Side-chain swaps in a nanobody directed at AP complex subunit sigma

The target is AP complex subunit sigma: MQFMLLFSRQGKLRLQKWYVPLSDKEKKKITRELVQTMLAQKPKMCSFLEWCDLKIVYKRYASLYFCCAIEDQDNELITLEIIHRYVELLDKYFGSVSNSSIVF

The starting nanobody, numbered sequentially and not by an antibody scheme, is: QVQLVESGGGLVQAGGSLRLSCAASGSISKIPKMGWYRQAPGKQREVVATSLSNGGTDYADSVKGRFTISRDNDKNTVDLQMNNLKPEDTADYYCRALVLLPSARLAYYWGQGTQVTVSS

Predicted starting complex, target first:
């Protein structure tokens, strides 16, 4: 796993977690381009996307998107389960993640 | 326009040691992640070890305590010191890098591979 992002349908970043060392400027540019790509496609509840040689696994929660950039050898279904477990944890400690009112 | 070149493979007796090296060249802004993968005949390619540019490392359970990954961020190289080699370590070894290009695009690159054969 390279990174995880949580953002609104308007493109507002709510949460980011990075597993590769990049500068804040580099993270912002990658995030902006990925978010715009995802918002430009047809709405789906969950899907798999290839973007900039990265495999993107994402799921839509109410008006939020949660996405992970994974490696070729990673399992997409296990990644969706990780997303689900992460959302449950956020709901438990910070309120509903399925609601667009969550801000970090 | 990015190339990864491996070296250091060969034939070695069980219990012996080898050092693999990989050099990245071309149009590169930085390399956040470099690592070694291997593929034995008839098996899937597996991760052996990875190194982050900030010093983080990770190893497959089968090689922990025997293999050591190291990198030189200035030379864009990653090495794999393989000690106490076993016949099960026989495989093609591939360097892989996650590269940040000058265009701010992330991309993966593979080397062509180097063969390691461990005889009993």
């Amino acid at each position: 796993m390279q990174f995880m992002l949580l953002f609104s349908r308007q493109g507002k970043l709510r949460l980011q977690k990075w597993y590769v060392p990049l500068s804040d400027k580099e993270k912002k540019k990658i995030t902006r381009e990925l978010v715009q790509t995802m918002l430009a496609q047809k709405p789906k509840m969950c899907s798999f996307l290839e973007w900039c040689d990265l495999k993107i696994v994402y799921k839509r929660y109410a008006s939020l998107y949660f996405c992970c950039a994974i490696e070729d050898q990673d399992n997409e279904l296990i990644t969706l389960e990780i997303i689900h477990r992460y959302v449950e944890l956020l709901d438990k400690y910070f309120g509903s993640v399925s609601n667009s009112s969550i801000v970090f | 326009q990015v190339q990864l070149v491996e070296s250091g493979g060969g034939l070695v007796q069980a219990g012996g040691s080898l050092r693999l090296s990989c050099a990245a060249s071309g149009s590169i802004s930085k390399i956040p992640k470099m690592g070694w993968y291997r593929q034995a005949p008839g098996k899937q390619r597996e991760v052996v070890a990875t190194s982050l540019s900030n010093g983080g490392t990770d190893y497959a359970d089968s090689v922990k305590g025997r293999f050591t990954i190291s990198r030189d961020n200035d030379k864009n190289t990653v090495d794999l010191q393989m000690n106490n080699l076993k016949p099960e370590d026989t495989a093609d070894y591939y360097c892989r890098a996650l590269v940040l290009l000058p265009s701010a695009r992330l991309a993966y690159y593979w080397g062509q591979g180097t063969q390691v054969t461990v005889s009993s």

Every structure and every effect on binding described here comes from computation, not from experiment.

The first mutant is R96F, in the binder's CDR3, where arginine forms salt bridges with target E71 and D72. As modeled, the swap appears to impair binding severely, and the starting sequence remains the working design. No reliable bound arrangement emerges, probably because phenylalanine offers these acidic residues neither charge nor a hydrogen bond.

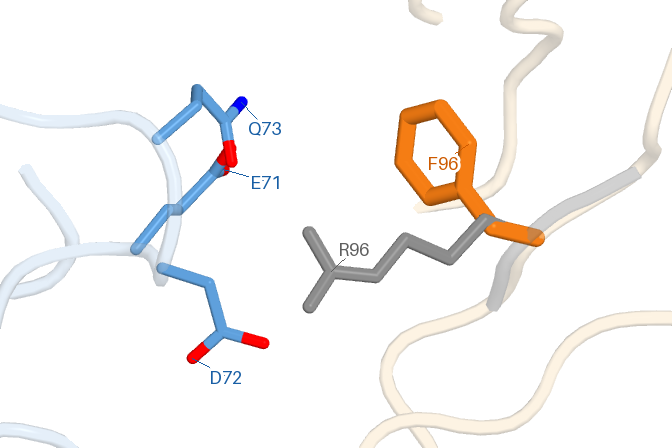
R96F is overlaid on the earlier pose near target E71, D72 and Q73, with the old side chain gray, the new one orange and target residues blue. These views use one predicted model apiece and draw its polar contacts as dashes; a bond that most other predictions lack is treated as absent in the text.

Y108F removes the hydroxyl from a CDR3 tyrosine that hydrogen-bonds to target Q2 and rests against L54 and E71. This mutant is predicted to bind more strongly and becomes the working design. The ring now packs against all three residues, while binder K33 trades its salt bridge with target E71 for a hydrogen bond to Q2. The hydroxyl seems dispensable, perhaps because the lysine takes over its role.

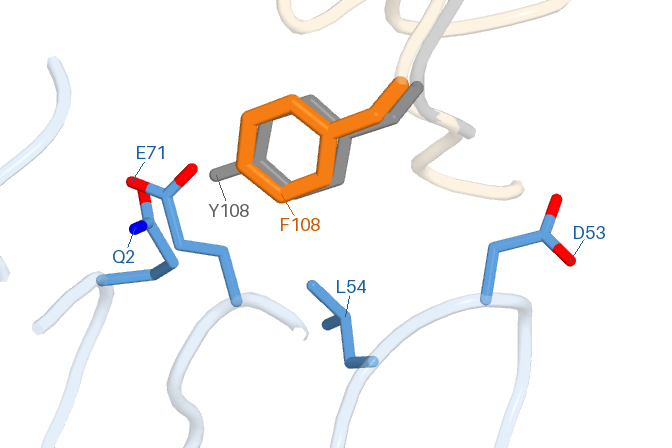
Y108F is shown with target Q2, D53, L54 and E71.

L106G deletes a CDR3 side chain that lies against target I30 and L54. The model suggests far lower affinity than before, and leucine stays. Glycine only grazes target C52 and D53, binder K30 stops packing against target E26, and binder K33 loses its bond to Q2. The swap probably vacates a hydrophobic patch and may also slacken the loop.

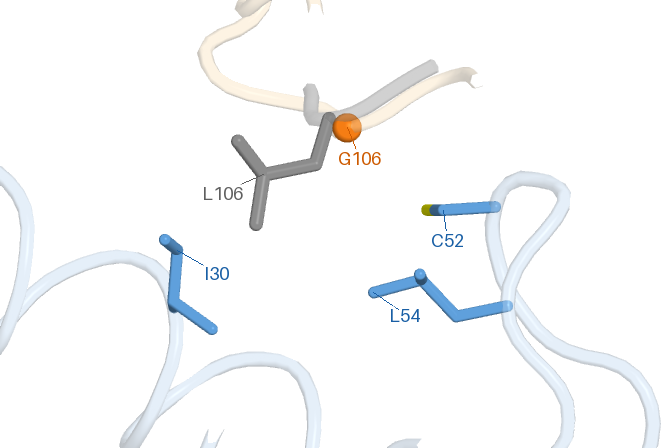
L106G is shown with target I30, C52 and L54.

K30R/L98E/L100F alters CDR1 and CDR3 together. Binder K30 forms a salt bridge with target E26, L100 leans on that same glutamate, and L98 covers target V20. Predicted binding drops sharply, and the mutant is discarded. It has no dependable pose. A carboxylate beside valine or an oversized ring at position 100 could be responsible, but the effects cannot be separated.

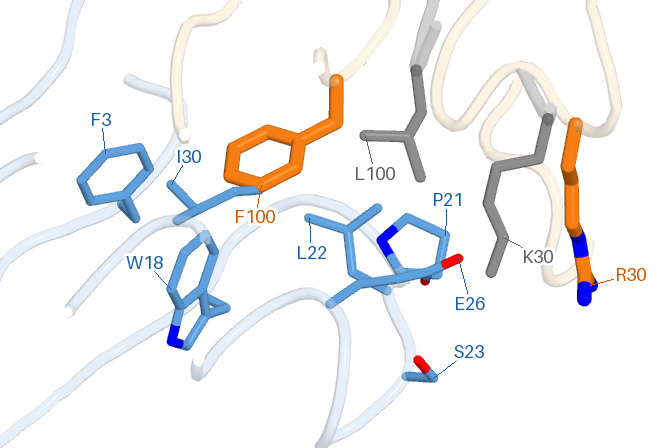
L100F and K30R are overlaid on the earlier pose, near target residues including L22, E26 and I30.

S103L replaces a CDR3 serine that only brushes target K29. With leucine present, the binder's grip is expected to stay about the same, so the working design is unchanged. Leucine likewise makes scant contact with K29, and its added hydrophobic surface apparently finds little to cover.

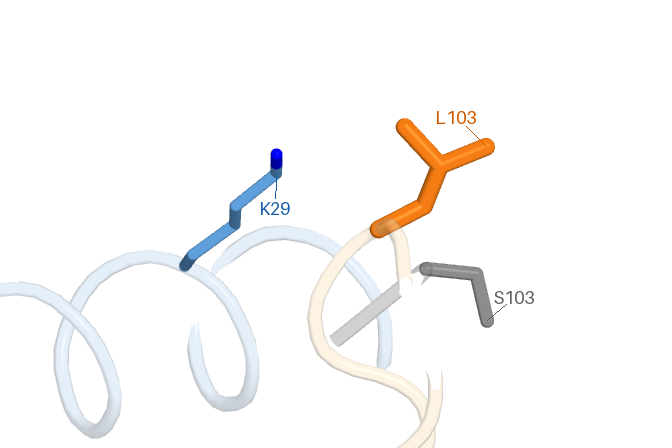
S103L is shown with target K29.

S103T gives the same serine, at the fringe of target K29, an extra methyl group. Relative to the working design, it seems to leave modeled complex formation unaffected and is not kept. The contact remains marginal, suggesting that this side chain lies mostly outside the interface.

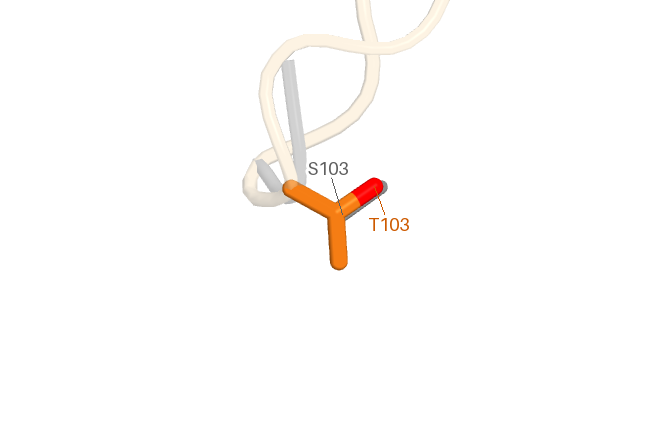
S103T is shown with no target residue close enough to draw.

K30S/L100I/S103R changes that serine along with the binder lysine and leucine that meet target E26. In the model, the combination appears to enhance binding, and all three swaps are carried forward. S30 hydrogen-bonds to target E26, I100 reaches target L22 as well as E26, and R103 hardly meets target K29. Binder K33 regains its salt bridge, and F108 gains packing and a backbone hydrogen bond with target D53. Meanwhile, the contacts of binder R96, R105 and L106 with target D72, C52 and L54, respectively, lapse. CDR3 may have settled into a better fit, though this mutant alone cannot say which swap matters.

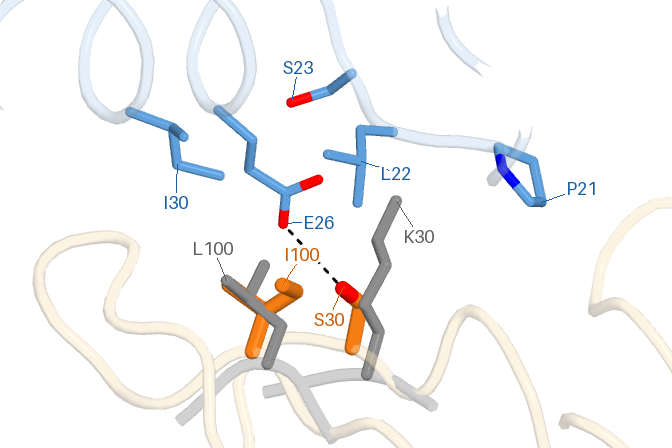
L100I and K30S are shown with target P21, L22, S23, E26 and I30.

I100L restores leucine where isoleucine touches target L22 and E26. The mutant is expected to bind more weakly than the working design, so isoleucine stays. Leucine contacts target E26 and I30 but misses L22. Although binder residues 104 to 106 gain packing, K33 loses its salt bridge and F108 its contacts with target D53. Since these side chains are isomers, shape is the likely cause: branching next to the backbone seems to suit this site.

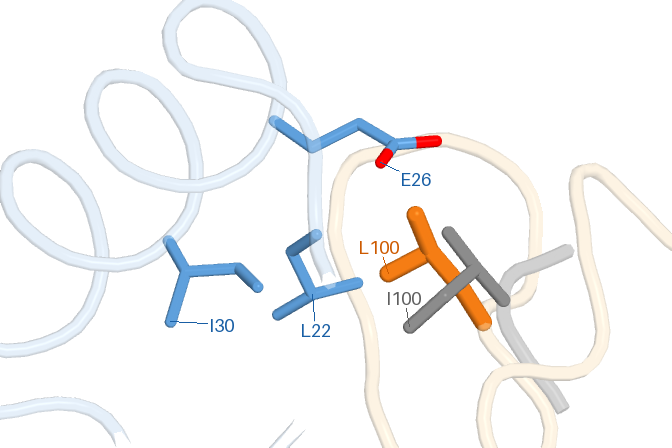
I100L is shown with target L22, E26 and I30.

L52V/L106A shortens two binder leucines, one in CDR2 resting on target P21 and the other on target I30. The model puts affinity far lower than before, and neither swap is kept. No convincing complex is found. Lost hydrophobic contact is a plausible cause, with each site's share unknown.

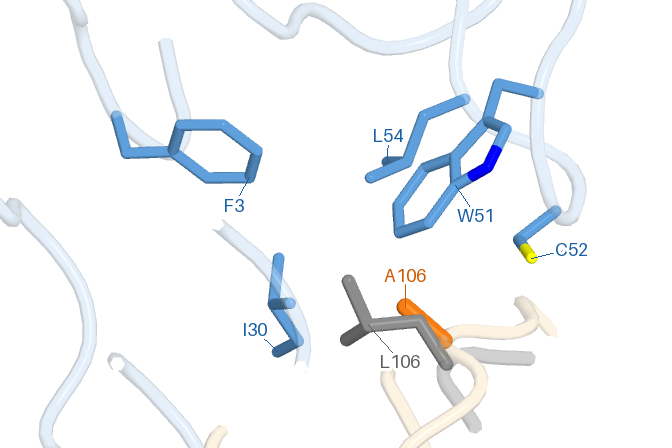
L106A is shown with target F3, I30, W51, C52 and L54.

N54D puts a negative charge on a CDR2 residue that sits against target P21. Computed binding stays about level, and the working design retains asparagine. Aspartate sits against P21 too, so this contact probably depends little on the amide group.

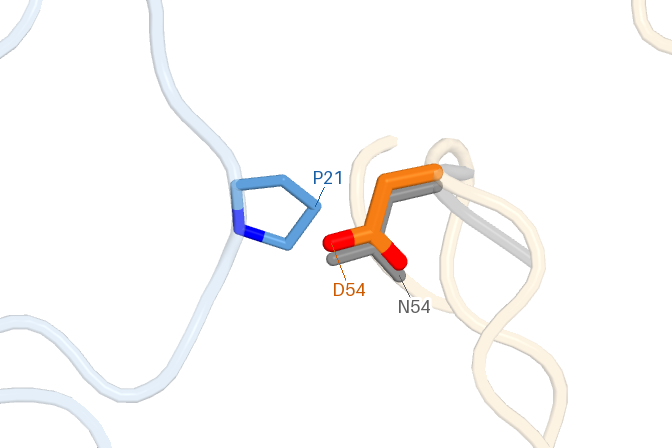
N54D is shown with target P21.

P32I/K33V/R103Q replaces a CDR1 proline lying on target P21 and L22, the lysine bonded to target Q2 and E71, and the arginine skimming target K29. With these swaps, the binder's hold is predicted to loosen greatly, and they are dropped. The mutant cannot be placed with confidence. Valine cannot reproduce lysine's polar bonds, and losing proline may reshape CDR1, but neither effect is isolated.

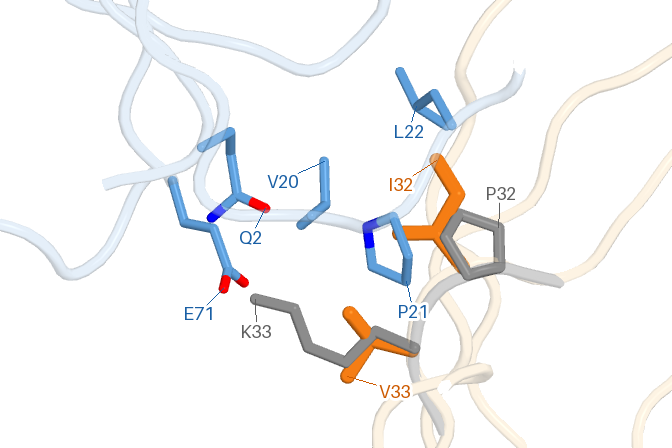
P32I and K33V are overlaid on the earlier pose with target Q2, V20, P21, L22 and E71.

N54M/R96K/R103D changes the binder's asparagine on target P21, its arginine paired with E71 and its arginine near K29. Against the working design, the set seems to strongly disfavor complex formation in the model and is rejected. No trustworthy pose is available to explain why. Lysine keeps arginine's charge but not its hydrogen-bonding geometry, which may matter at target E71, although either accompanying swap could contribute.

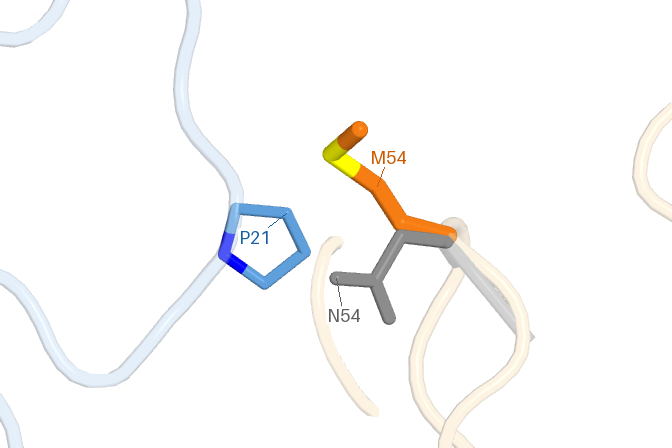
N54M is overlaid on the earlier pose beside target P21.

I100M puts an unbranched chain in place of the isoleucine on target L22 and E26. As modeled, it appears to impair binding, and isoleucine is retained. Methionine keeps both contacts and adds target I30, so the contacts alone do not explain the decline. Like leucine, it lacks the branch beside the backbone that may help set the loop's shape.

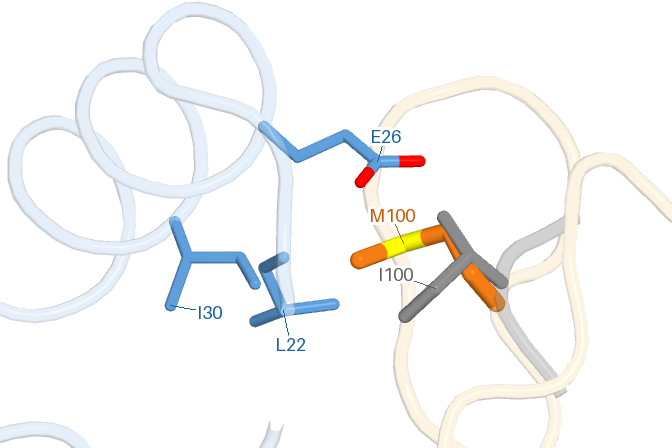
I100M is shown with target L22, E26 and I30.

N54L/L106W replaces the binder asparagine on target P21 and the leucine on target I30. The mutant is predicted to bind far more weakly than the working design and is set aside. The new leucine still meets P21, while tryptophan spreads across target Q2, F3, V20, L22, I30 and L54. Touching more residues need not mean fitting better: the indole may crowd the site, though the CDR2 swap may share the blame.

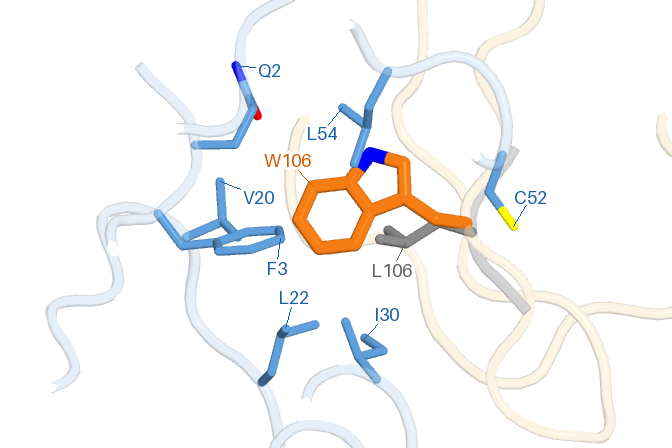
L106W is shown with target Q2, F3, V20, L22, I30, C52 and L54.

R96H/A104I exchanges the arginine salt-bridged to target E71 and a CDR3 alanine lying against target E26 and K29. The model suggests higher affinity than before, and this becomes the working design. H96 packs against target E71 and hydrogen-bonds to it, while I104 spans K25, E26, K29 and I30 on the target helix. Binder R103 gains a backbone hydrogen bond with target K29 and F108 packs against Q2, although binder S30 loses its hydrogen bond and K33 its salt bridge. Histidine may supply the polar partner that phenylalanine could not, and isoleucine covers more of the helix, but neither swap can be credited alone.

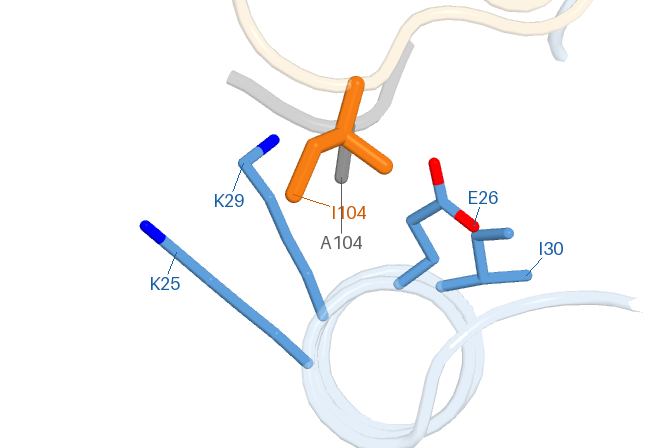
A104I is shown with target K25, E26, K29 and I30.

S53L/A107H enlarges two small binder residues that scarcely reach target P21 and D53, respectively. Predicted binding falls steeply, and both swaps are discarded. The leucine still makes little contact, whereas H107 packs against target D53 and hydrogen-bonds to it. However, binder P32 no longer packs against target P21, nor H96 against E71. The added bulk may nudge more valuable contacts out of place.

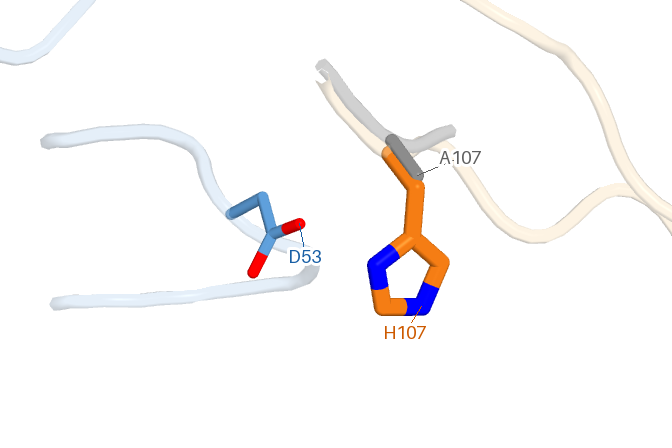
A107H is shown with target D53.

L52Y/F108N replaces the leucine on target P21 and the phenylalanine whose ring meets target Q2, L54 and E71 and whose backbone bonds to D53. Given this pair, the binder's hold is expected to loosen considerably, and the working design stands. No credible pose results. Asparagine is probably too small and polar to stand in for the ring, and tyrosine may also fit poorly against P21.

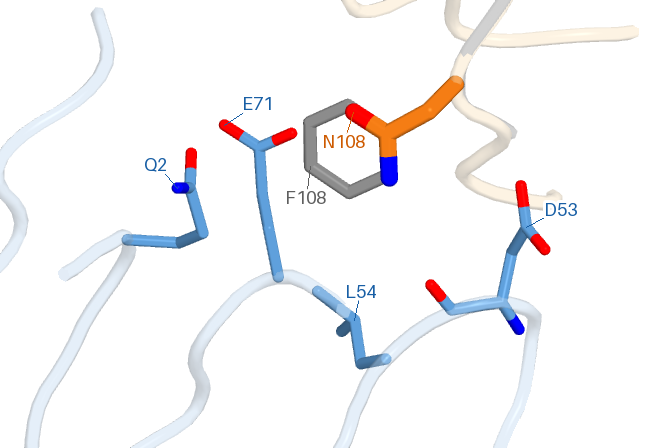
F108N is overlaid on the earlier pose with target Q2, D53, L54 and E71.

S30T/L98M/L106V makes conservative changes to a serine now only brushing target E26 and to the leucines on target V20 and I30. Relative to the working design, modeled complex formation seems strongly disfavored, so none is kept. The binding arrangement is too uncertain to interpret. The leucine sites may need a particular shape as well as hydrophobicity, though no single swap can be blamed.

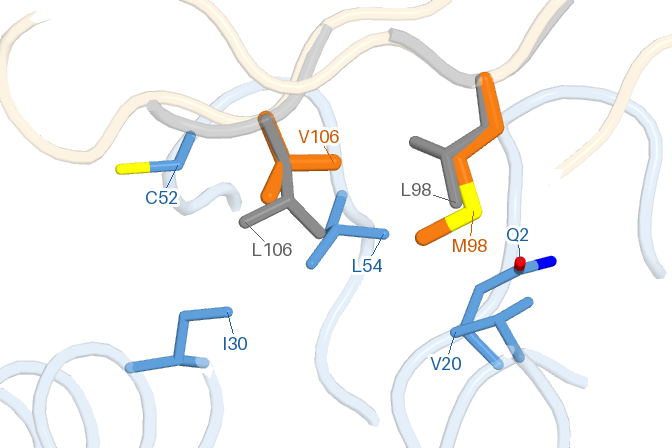
L106V and L98M are overlaid on the earlier pose with target Q2, V20, I30, C52 and L54.

L106A/F108L trims both the leucine on target I30 and the ring on target Q2, L54 and E71. In the model, the pair appears to impair binding and is not adopted. A106 touches target L54 instead of I30. L108 packs against target D53, L54 and E71 and keeps the backbone bond, but misses Q2. Binder S30 and K33 recover their bonds to target E26 and E71, which apparently cannot make up for the smaller hydrophobic side chains.

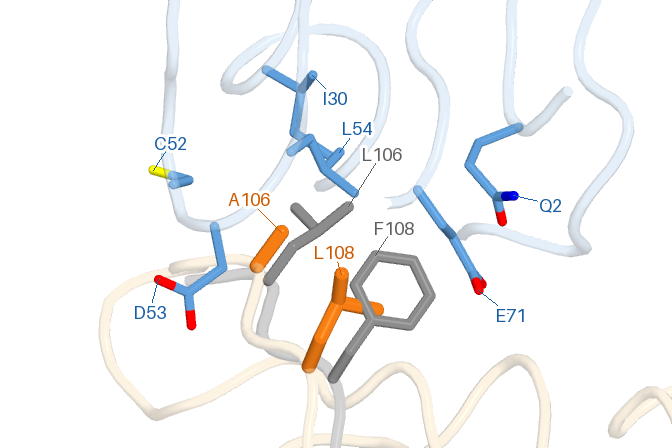
F108L and L106A are shown with target Q2, I30, C52, D53, L54 and E71.

The best design overall carries K30S/R96H/L100I/S103R/A104I/Y108F. It is predicted to bind far better than the starting nanobody, with moderate confidence in the modeled interface.

Its sequence is: QVQLVESGGGLVQAGGSLRLSCAASGSISSIPKMGWYRQAPGKQREVVATSLSNGGTDYADSVKGRFTISRDNDKNTVDLQMNNLKPEDTADYYCHALVILPRIRLAFYWGQGTQVTVSS

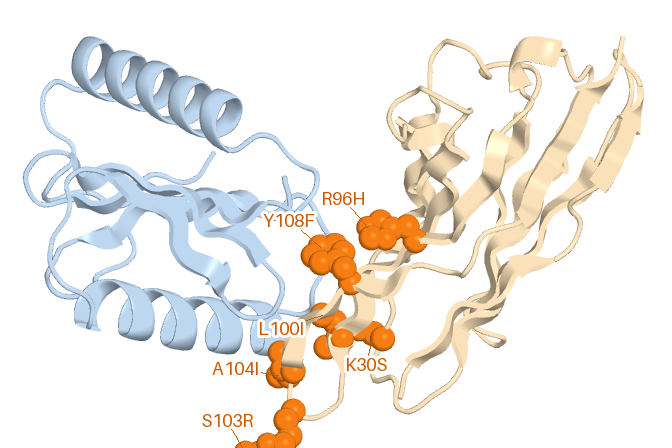
The final complex is shown with the target pale blue, the binder pale orange and the side chains that differ from the start as orange spheres.

For this target, the predictions favor a CDR3 with closely fitted hydrophobic side chains. Binder position 100 prefers isoleucine to leucine or methionine against target L22 and E26. Position 106 does best with leucine on target I30, and position 108 with phenylalanine against target Q2, L54 and E71. Isoleucine at 104 covers the target helix, although its benefit is seen only together with H96. Binder L98, P32 and L52 extend the nonpolar contact along the target loop from V20 to L22.

The predictions also favor polar partners around target E71. Binder position 96 seems to need a side chain able to bond to that glutamate, as arginine and histidine do, while K33 and framework Y37 hydrogen-bond to target Q2 and Q73. Binder position 103 is comparatively permissive, and position 54 accepts aspartate. The clearest things to avoid are phenylalanine at 96 and glycine at 106. Combined swaps also caution against otherwise resizing 106, shrinking 108, replacing P32, K33, L52 or L98, and adding bulk at binder positions 53 and 107, even when the larger residue makes new contacts.